Scientist: How does a small helical binder cover a patch of methionine, leucine and tryptophan while also satisfying the charged groups around it? That is the problem posed by this site on a phage gp6-like head-tail connector protein from Oscillospiraceae.

The target sequence is: MKVSEITLDTVRGYAKMDGRGEDVSPKLLLEAAKAFVRGYTGMTDEQIDQHEDLTAAVLMLCTDLYDNRQLTVDAPRANWLAEAILGLYKAAQQ

The starting minibinder is: SLKMKKIIKKVRKEAKRVVKEIRKEHPDNEAYADLVDFGFTSMLKRAEKEGPAMRHKILRTALEPIKGYLKSKGLDSEAAEIMKELDAQ

Computed backbone of the complex, before any changes:
Amino acid sequence: MKVSEITLDTVRGYAKMDGRGEDVSPKLLLEAAKAFVRGYTGMTDEQIDQHEDLTAAVLMLCTDLYDNRQLTVDAPRANWLAEAILGLYKAAQQ
Amino acid sequence: SLKMKKIIKKVRKEAKRVVKEIRKEHPDNEAYADLVDFGFTSMLKRAEKEGPAMRHKILRTALEPIKGYLKSKGLDSEAAEIMKELDAQ
């Protein structure tokens, strides 16, 4: 699955959005996660779409961004694996 | 290489151990375990397609968080031994 193929329902599913975060847009979470990956890696959206592990990182960032806004942190964080994946792409020449 | 395919299989096995422990510890959050499984699976798929230098980097990058996670849970890990096998290639 590519980052460009992520639906808002996919974001809702992984972030476990059940209406408790009614002031949080899954589109905002997705765009923020994509912007972070672009800034961190130096890659374009087209380049990011070539790598399924970056799709996993984007989704992990969506869940982390959602959990940080709720003040109730009862869900585990996947950011440790996202950090490892992003580290593979940090150099702009990749 | 058959040696490298065996190493990747060992890494996949250790990654599945991490996912299994996550499911055990977070039975009400299947999405978290599924996402970690997706992350490791996609990394290993890339490693299978890459040349030797990038494959080595990917495999070590996957093994570090595996080692850290299992250690944080007080569990034995084969990650260090797999890293030695990988570095010997």

Colleague: Binder helix 2 runs across target Y14, L59, M60, W80, L81 and I85, passing the acidic E52 and D53, while helix 3 meets target W80, A84 and L88. All structures and outcomes here are computed predictions, not measurements.

Scientist: Every mutation is in the binder, and the best design so far is the incumbent. Round one is F38V/T61L. F38 rests on target T55, A56 and L59, and T61 on target A84 and L88. What happens?

Colleague: It ranks far lower, with no reliable placement on the target. Valine may leave a hollow where the ring sits, or leucine may crowd helix 3.

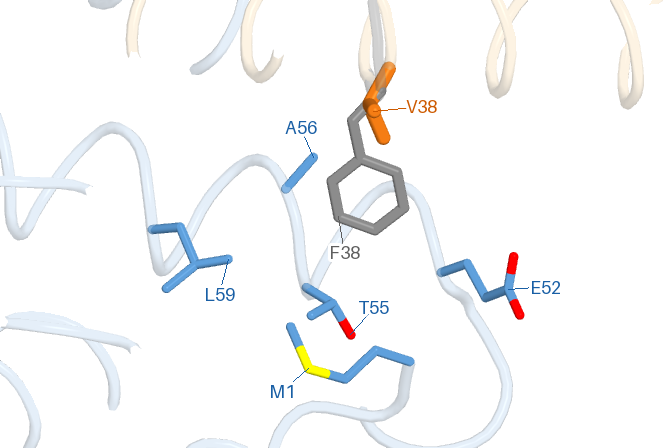
F38V beside target T55, A56 and L59, with the old side chain gray, the new one orange and target residues blue. Only one of the repeated predictions is pictured each time, with dashes for its possible hydrogen bonds; the text goes by what most predictions agree on, which may be fewer bonds.

Scientist: What about P65V, where the helix 3 proline touches target W80?

Colleague: It ranks level with the start, which stays the incumbent. Valine keeps the contact and binder Y69 joins in, so proline's ring seems dispensable.

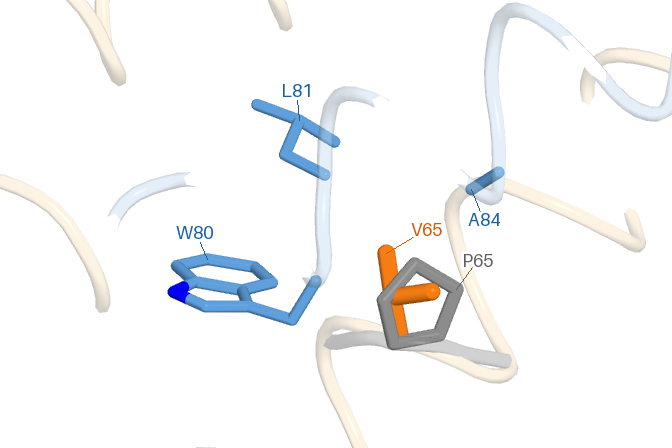
P65V near target W80, L81 and A84.

Scientist: Next is Y32F/T61V. Y32 lies along target P76, R77 and A78, hydrogen bonding to the R77 backbone and to W80. T61 meets target A84 and L88.

Colleague: The pair ranks lower. Both positions keep their packing, but phenylalanine has no hydroxyl and both hydrogen bonds go. That is the likelier cost, though T61V may contribute.

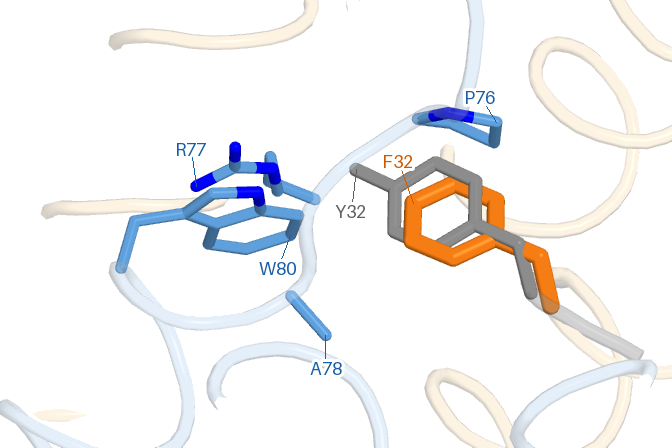
Y32F with target P76, R77, A78 and W80.

Scientist: And F38Y, adding a hydroxyl to the ring over target T55, A56 and L59?

Colleague: It ranks higher and becomes the incumbent. Tyrosine lies against target A56 and E52 and hydrogen bonds to E52. It probably suits this border between nonpolar and acidic surface because it offers something to each.

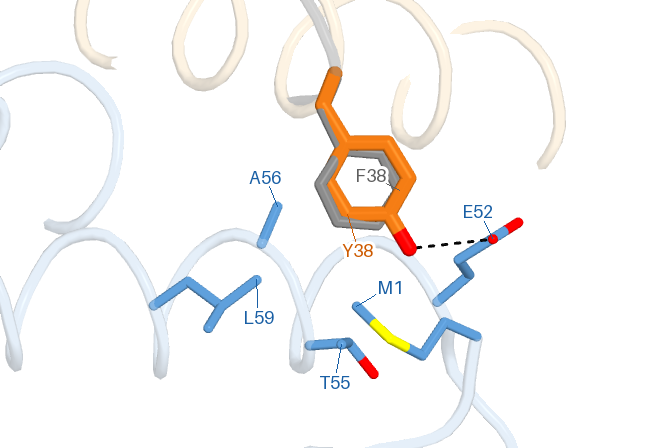
F38Y among target E52, T55, A56 and L59.

Scientist: V36L/M43V alters two helix 2 residues: V36 touches target W80, and M43 touches target I85.

Colleague: Binding is predicted to be weaker. Valine still reaches I85, but leucine trades W80 for target L81, and binder Y32 loses its hydrogen bond to W80. A poorer fit around that tryptophan may be responsible.

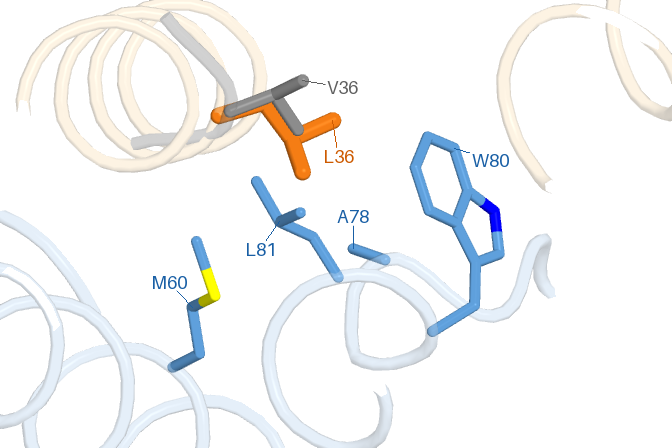
V36L near target W80 and L81.

Scientist: How does H26D/G39A fare? Loop residue H26 touches target P76, and G39 only grazes target A56, M60, L81 and I85.

Colleague: It ranks lower. Aspartate finds no steady partner. Alanine meets target M60 and L81, yet binder Y32 loses its hydrogen bond to W80 and V36 its contact there. Even a methyl may prop the helix away, though H26D could share the blame.

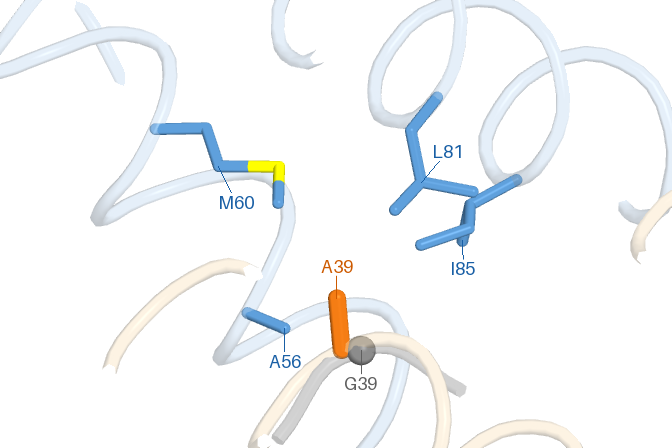
G39A facing target A56, M60, L81 and I85.

Scientist: Then A31S/P65A, where A31 sits against target Y14 and P65 against target W80?

Colleague: The ranking is essentially unchanged, and neither mutation is kept. Both contacts survive, serine hydrogen bonds to the target G13 backbone, and binder Y69 reaches W80. The new bond may only repay the cost of displacing water.

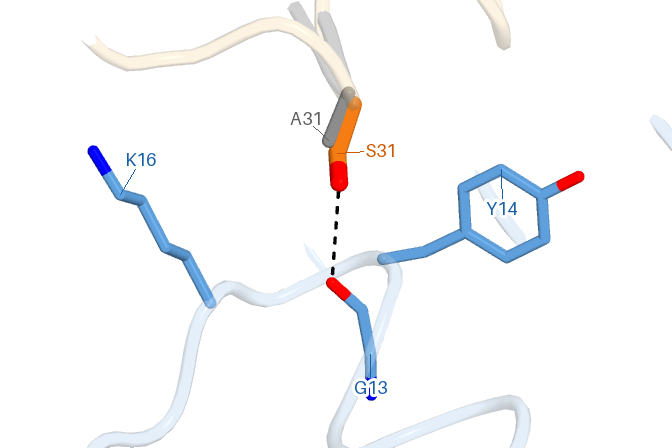
A31S beside target G13, Y14 and K16.

Scientist: I58Y replaces a helix 3 isoleucine that leans on target L88.

Colleague: That design is predicted to bind more weakly. Tyrosine keeps L88 and hydrogen bonds to target Y89, while binder R46 stops packing against Y89 and bonds to target H51. The ring may displace its neighbor, so added hydrogen bonds need not mean a gain.

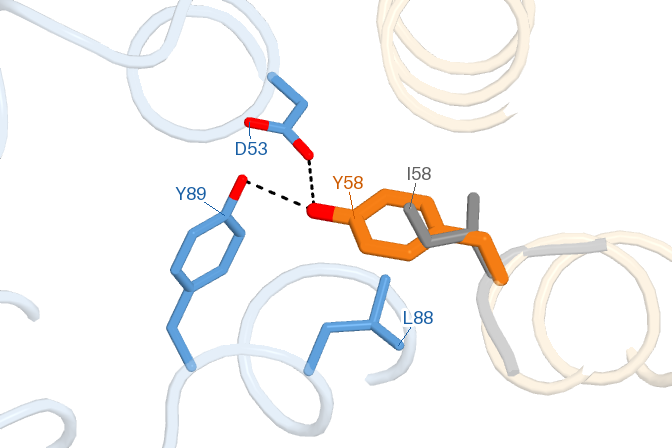
I58Y with target D53, L88 and Y89.

Scientist: What of G39I/K45N? G39 skims target A56, M60, L81 and I85, and K45 forms a salt bridge with target E52.

Colleague: It ranks far lower, and no dependable complex emerges. Isoleucine probably needs more room than exists there, and asparagine lacks the charge for a salt bridge. Either could matter.

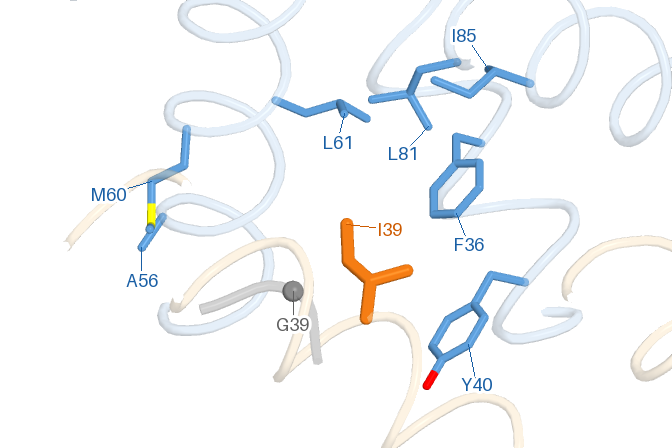
G39I with target A56, M60, L81 and I85.

Scientist: And A31V alone, at the contact with target Y14?

Colleague: It ranks lower. Valine still touches Y14, so the contacts don't explain it. Branching next to the backbone may fit this helix less well than alanine or serine does.

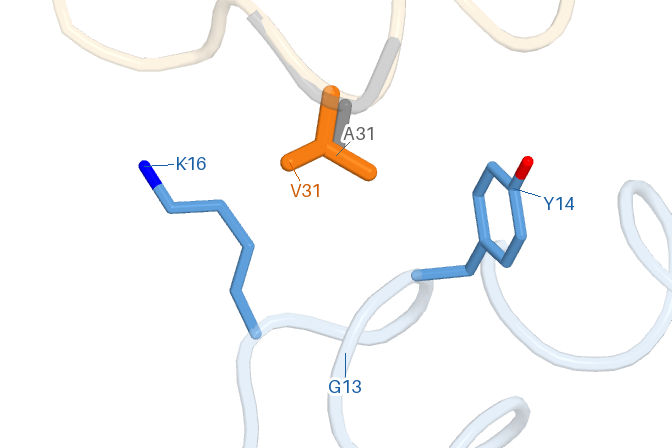
A31V near target G13, Y14 and K16.

Scientist: Now Y32W/L35I. Y32 has its hydrogen bonds to target R77 and W80, and L35 nestles among target Y14, L59 and M60.

Colleague: Predicted binding weakens. Isoleucine keeps those neighbors, but tryptophan moves to target M60 and A78 without either hydrogen bond. Binder V36 loses target W80, and Y38 swaps target E52 for the M1 backbone. The larger ring may unsettle the whole helix, although it isn't tested alone.

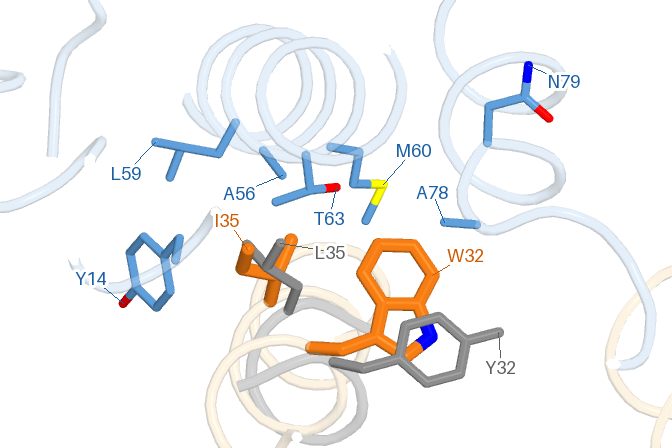
Y32W/L35I with target Y14, L59, M60 and A78.

Scientist: A31S/G39E returns to the alanine by target Y14 and the glycine just brushing target M60 and L81.

Colleague: This ranks far lower, without a trustworthy placement. A31S is tolerated alongside P65A, so suspicion falls on glutamate, which would bury a charge in a cramped, nonpolar spot.

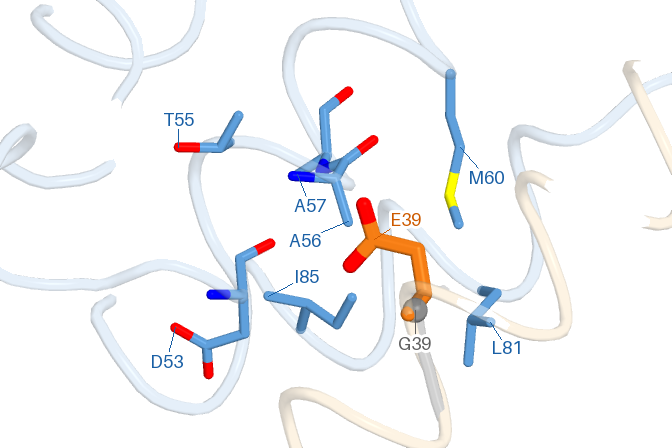
G39E, laid onto the earlier design's pose, near target A56, M60, L81 and I85.

Scientist: What does V36I/R46M do? V36 touches target W80, while R46 lies against target Y89 and hydrogen bonds to it.

Colleague: It is predicted to bind more tightly, and both mutations join F38Y in the incumbent. Isoleucine spans target A78, W80 and L81, and methionine settles against target H51 and D53. Binder I22 gains target W80, Y38 gains L59, and M54 gains Y89. Broader packing plausibly outweighs the lost hydrogen bond, but the credit belongs to the pair.

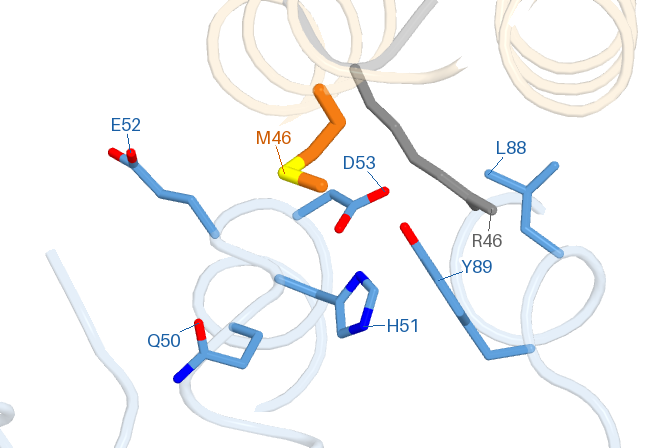
R46M among target H51, D53, L88 and Y89.

Scientist: Take A31Q/M43Y. A31 now touches target Y14 and K16, and M43 touches target I85.

Colleague: It ranks far lower, and the binder has no convincing position. Both replacements are bulkier, so crowding at either site is plausible.

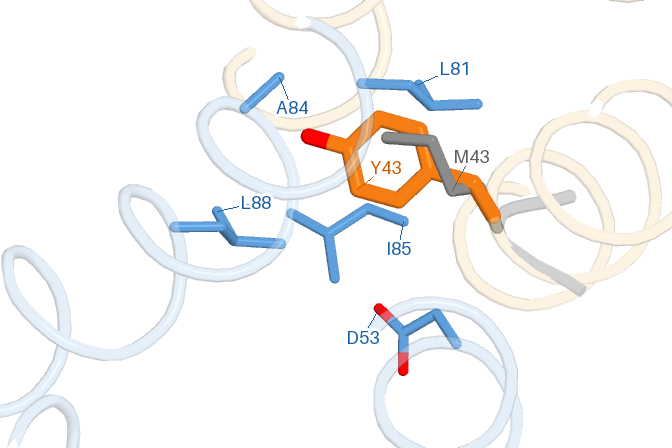
M43Y near target L81, I85 and L88.

Scientist: And A31I/Y32D, changing that same alanine and the tyrosine bonded to target R77 and W80?

Colleague: Predicted binding is much weaker. The binder shifts, putting isoleucine against target K90 and A91 and leaving aspartate without a steady contact. Binder I22, H26 and D28 lose their holds on target W80, P76 and K16, respectively. This end of helix 2 seems to help set the binder's position.

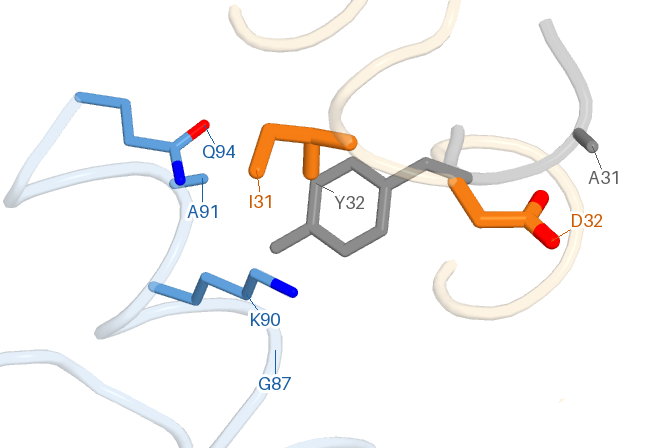
A31I/Y32D near target K90 and A91, with the old binder laid onto the new pose.

Scientist: Next comes Y38W/M46R. Y38 bonds to target E52 and covers A56 and L59, and M46 lies by target H51 and D53.

Colleague: The design ranks far lower. Tryptophan keeps the E52 bond and adds target M1 and T55, and arginine returns to target Y89. However, binder I22, A31 and I36 lose target W80, K16 and A78, respectively. The bigger ring may tilt the helix, and undoing R46M may cost something too.

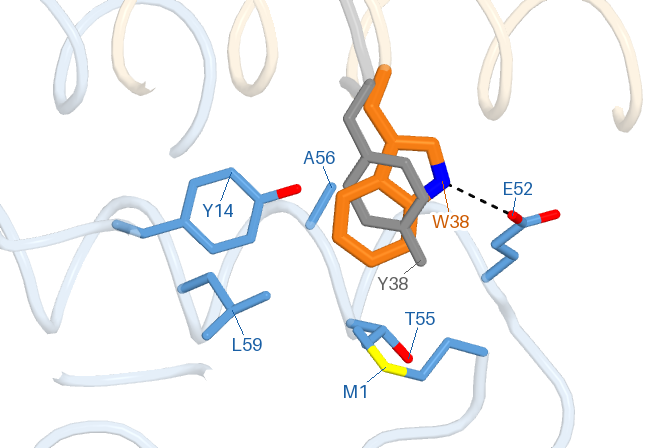
Y38W with target M1, E52, T55, A56 and L59.

Scientist: What about S42A/E50D? S42 sits against target E52 and D53, and loop residue E50 hardly reaches target H51.

Colleague: It ranks higher, and the incumbent takes both. Alanine keeps the same neighbors, aspartate has no steady contact, and binder Y38 gains target M1. The contacts explain little, though alanine's preference for helices may help.

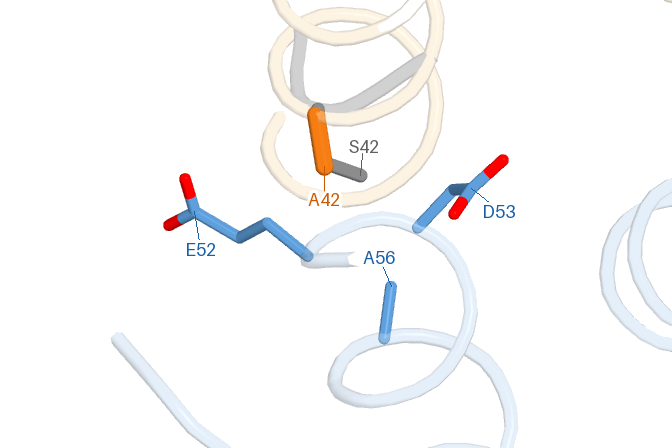
S42A beside target E52, D53 and A56.

Scientist: M43D/P65E puts acids at the contacts with target I85 and W80.

Colleague: It ranks far lower, with no credible docking. Both carboxylates would face nonpolar surface, probably giving up water with little in return.

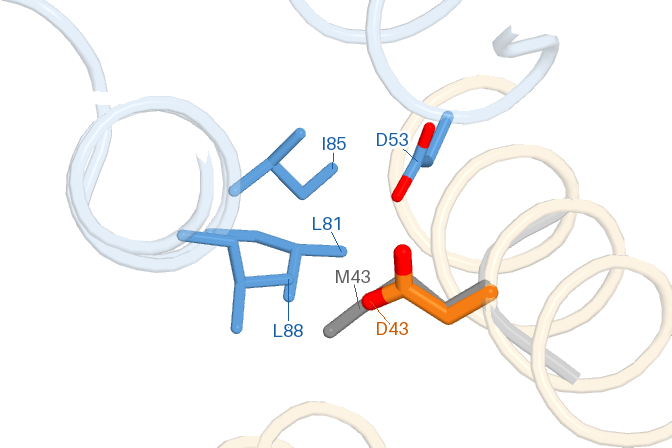
M43D, laid onto the earlier design's pose, near target L81, I85 and L88.

Scientist: And Y32I/K57V? Y32 hydrogen bonds to target W80, and K57 lies against target L88.

Colleague: Binding is predicted to be much weaker, and the placement is uncertain. Isoleucine cannot make that side-chain hydrogen bond, and valine may be too short for L88. Their effects can't be separated.

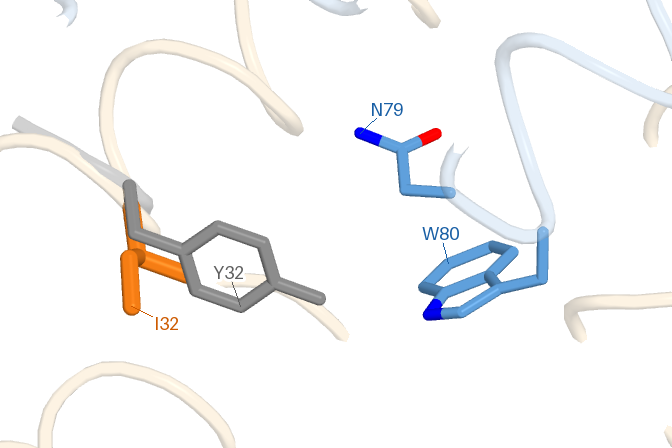
Y32I, laid onto the earlier design's pose, with target N79 and W80.

Scientist: Which design comes out best overall?

Colleague: The one carrying V36I/F38Y/S42A/R46M/E50D. It ranks far higher than the start, and its predicted interface is confident.

Its sequence is: SLKMKKIIKKVRKEAKRVVKEIRKEHPDNEAYADLIDYGFTAMLKMAEKDGPAMRHKILRTALEPIKGYLKSKGLDSEAAEIMKELDAQ

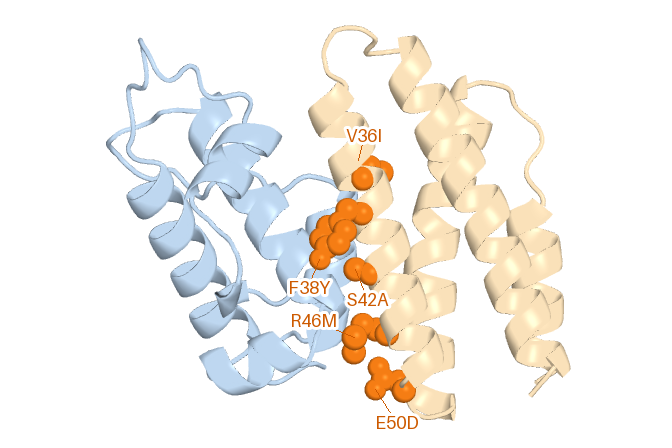
The final complex, with the target pale blue, the binder pale orange and side chains that differ from the start as orange spheres.

Scientist: So what does this target want from a binder?

Colleague: The predictions favor a close-fitting, nonpolar helix 2. Binder L35 covers target Y14, L59 and M60, binder I36 and F40 cover target W80 and L81, and binder M43 meets target I85. On helix 3, binder K57, I58 and T61 gather around target L88, with isoleucine preferred to tyrosine at 58.

At the edges, they favor tyrosines at binder 32 and 38, hydrogen bonded to target W80 and E52, with binder K45 also pairing with E52. Binder 31 and 42 suit small side chains, 39 is best left as glycine, 46 does well as methionine alongside I36, and 65 tolerates alanine or valine.

They disfavor bulk at binder 31 and 39, tryptophan in place of either tyrosine, and acids facing the nonpolar patch. Much of this rests on paired mutations, so the clearest single lessons are tyrosine over phenylalanine at 38, alanine over valine at 31, and isoleucine over tyrosine at 58.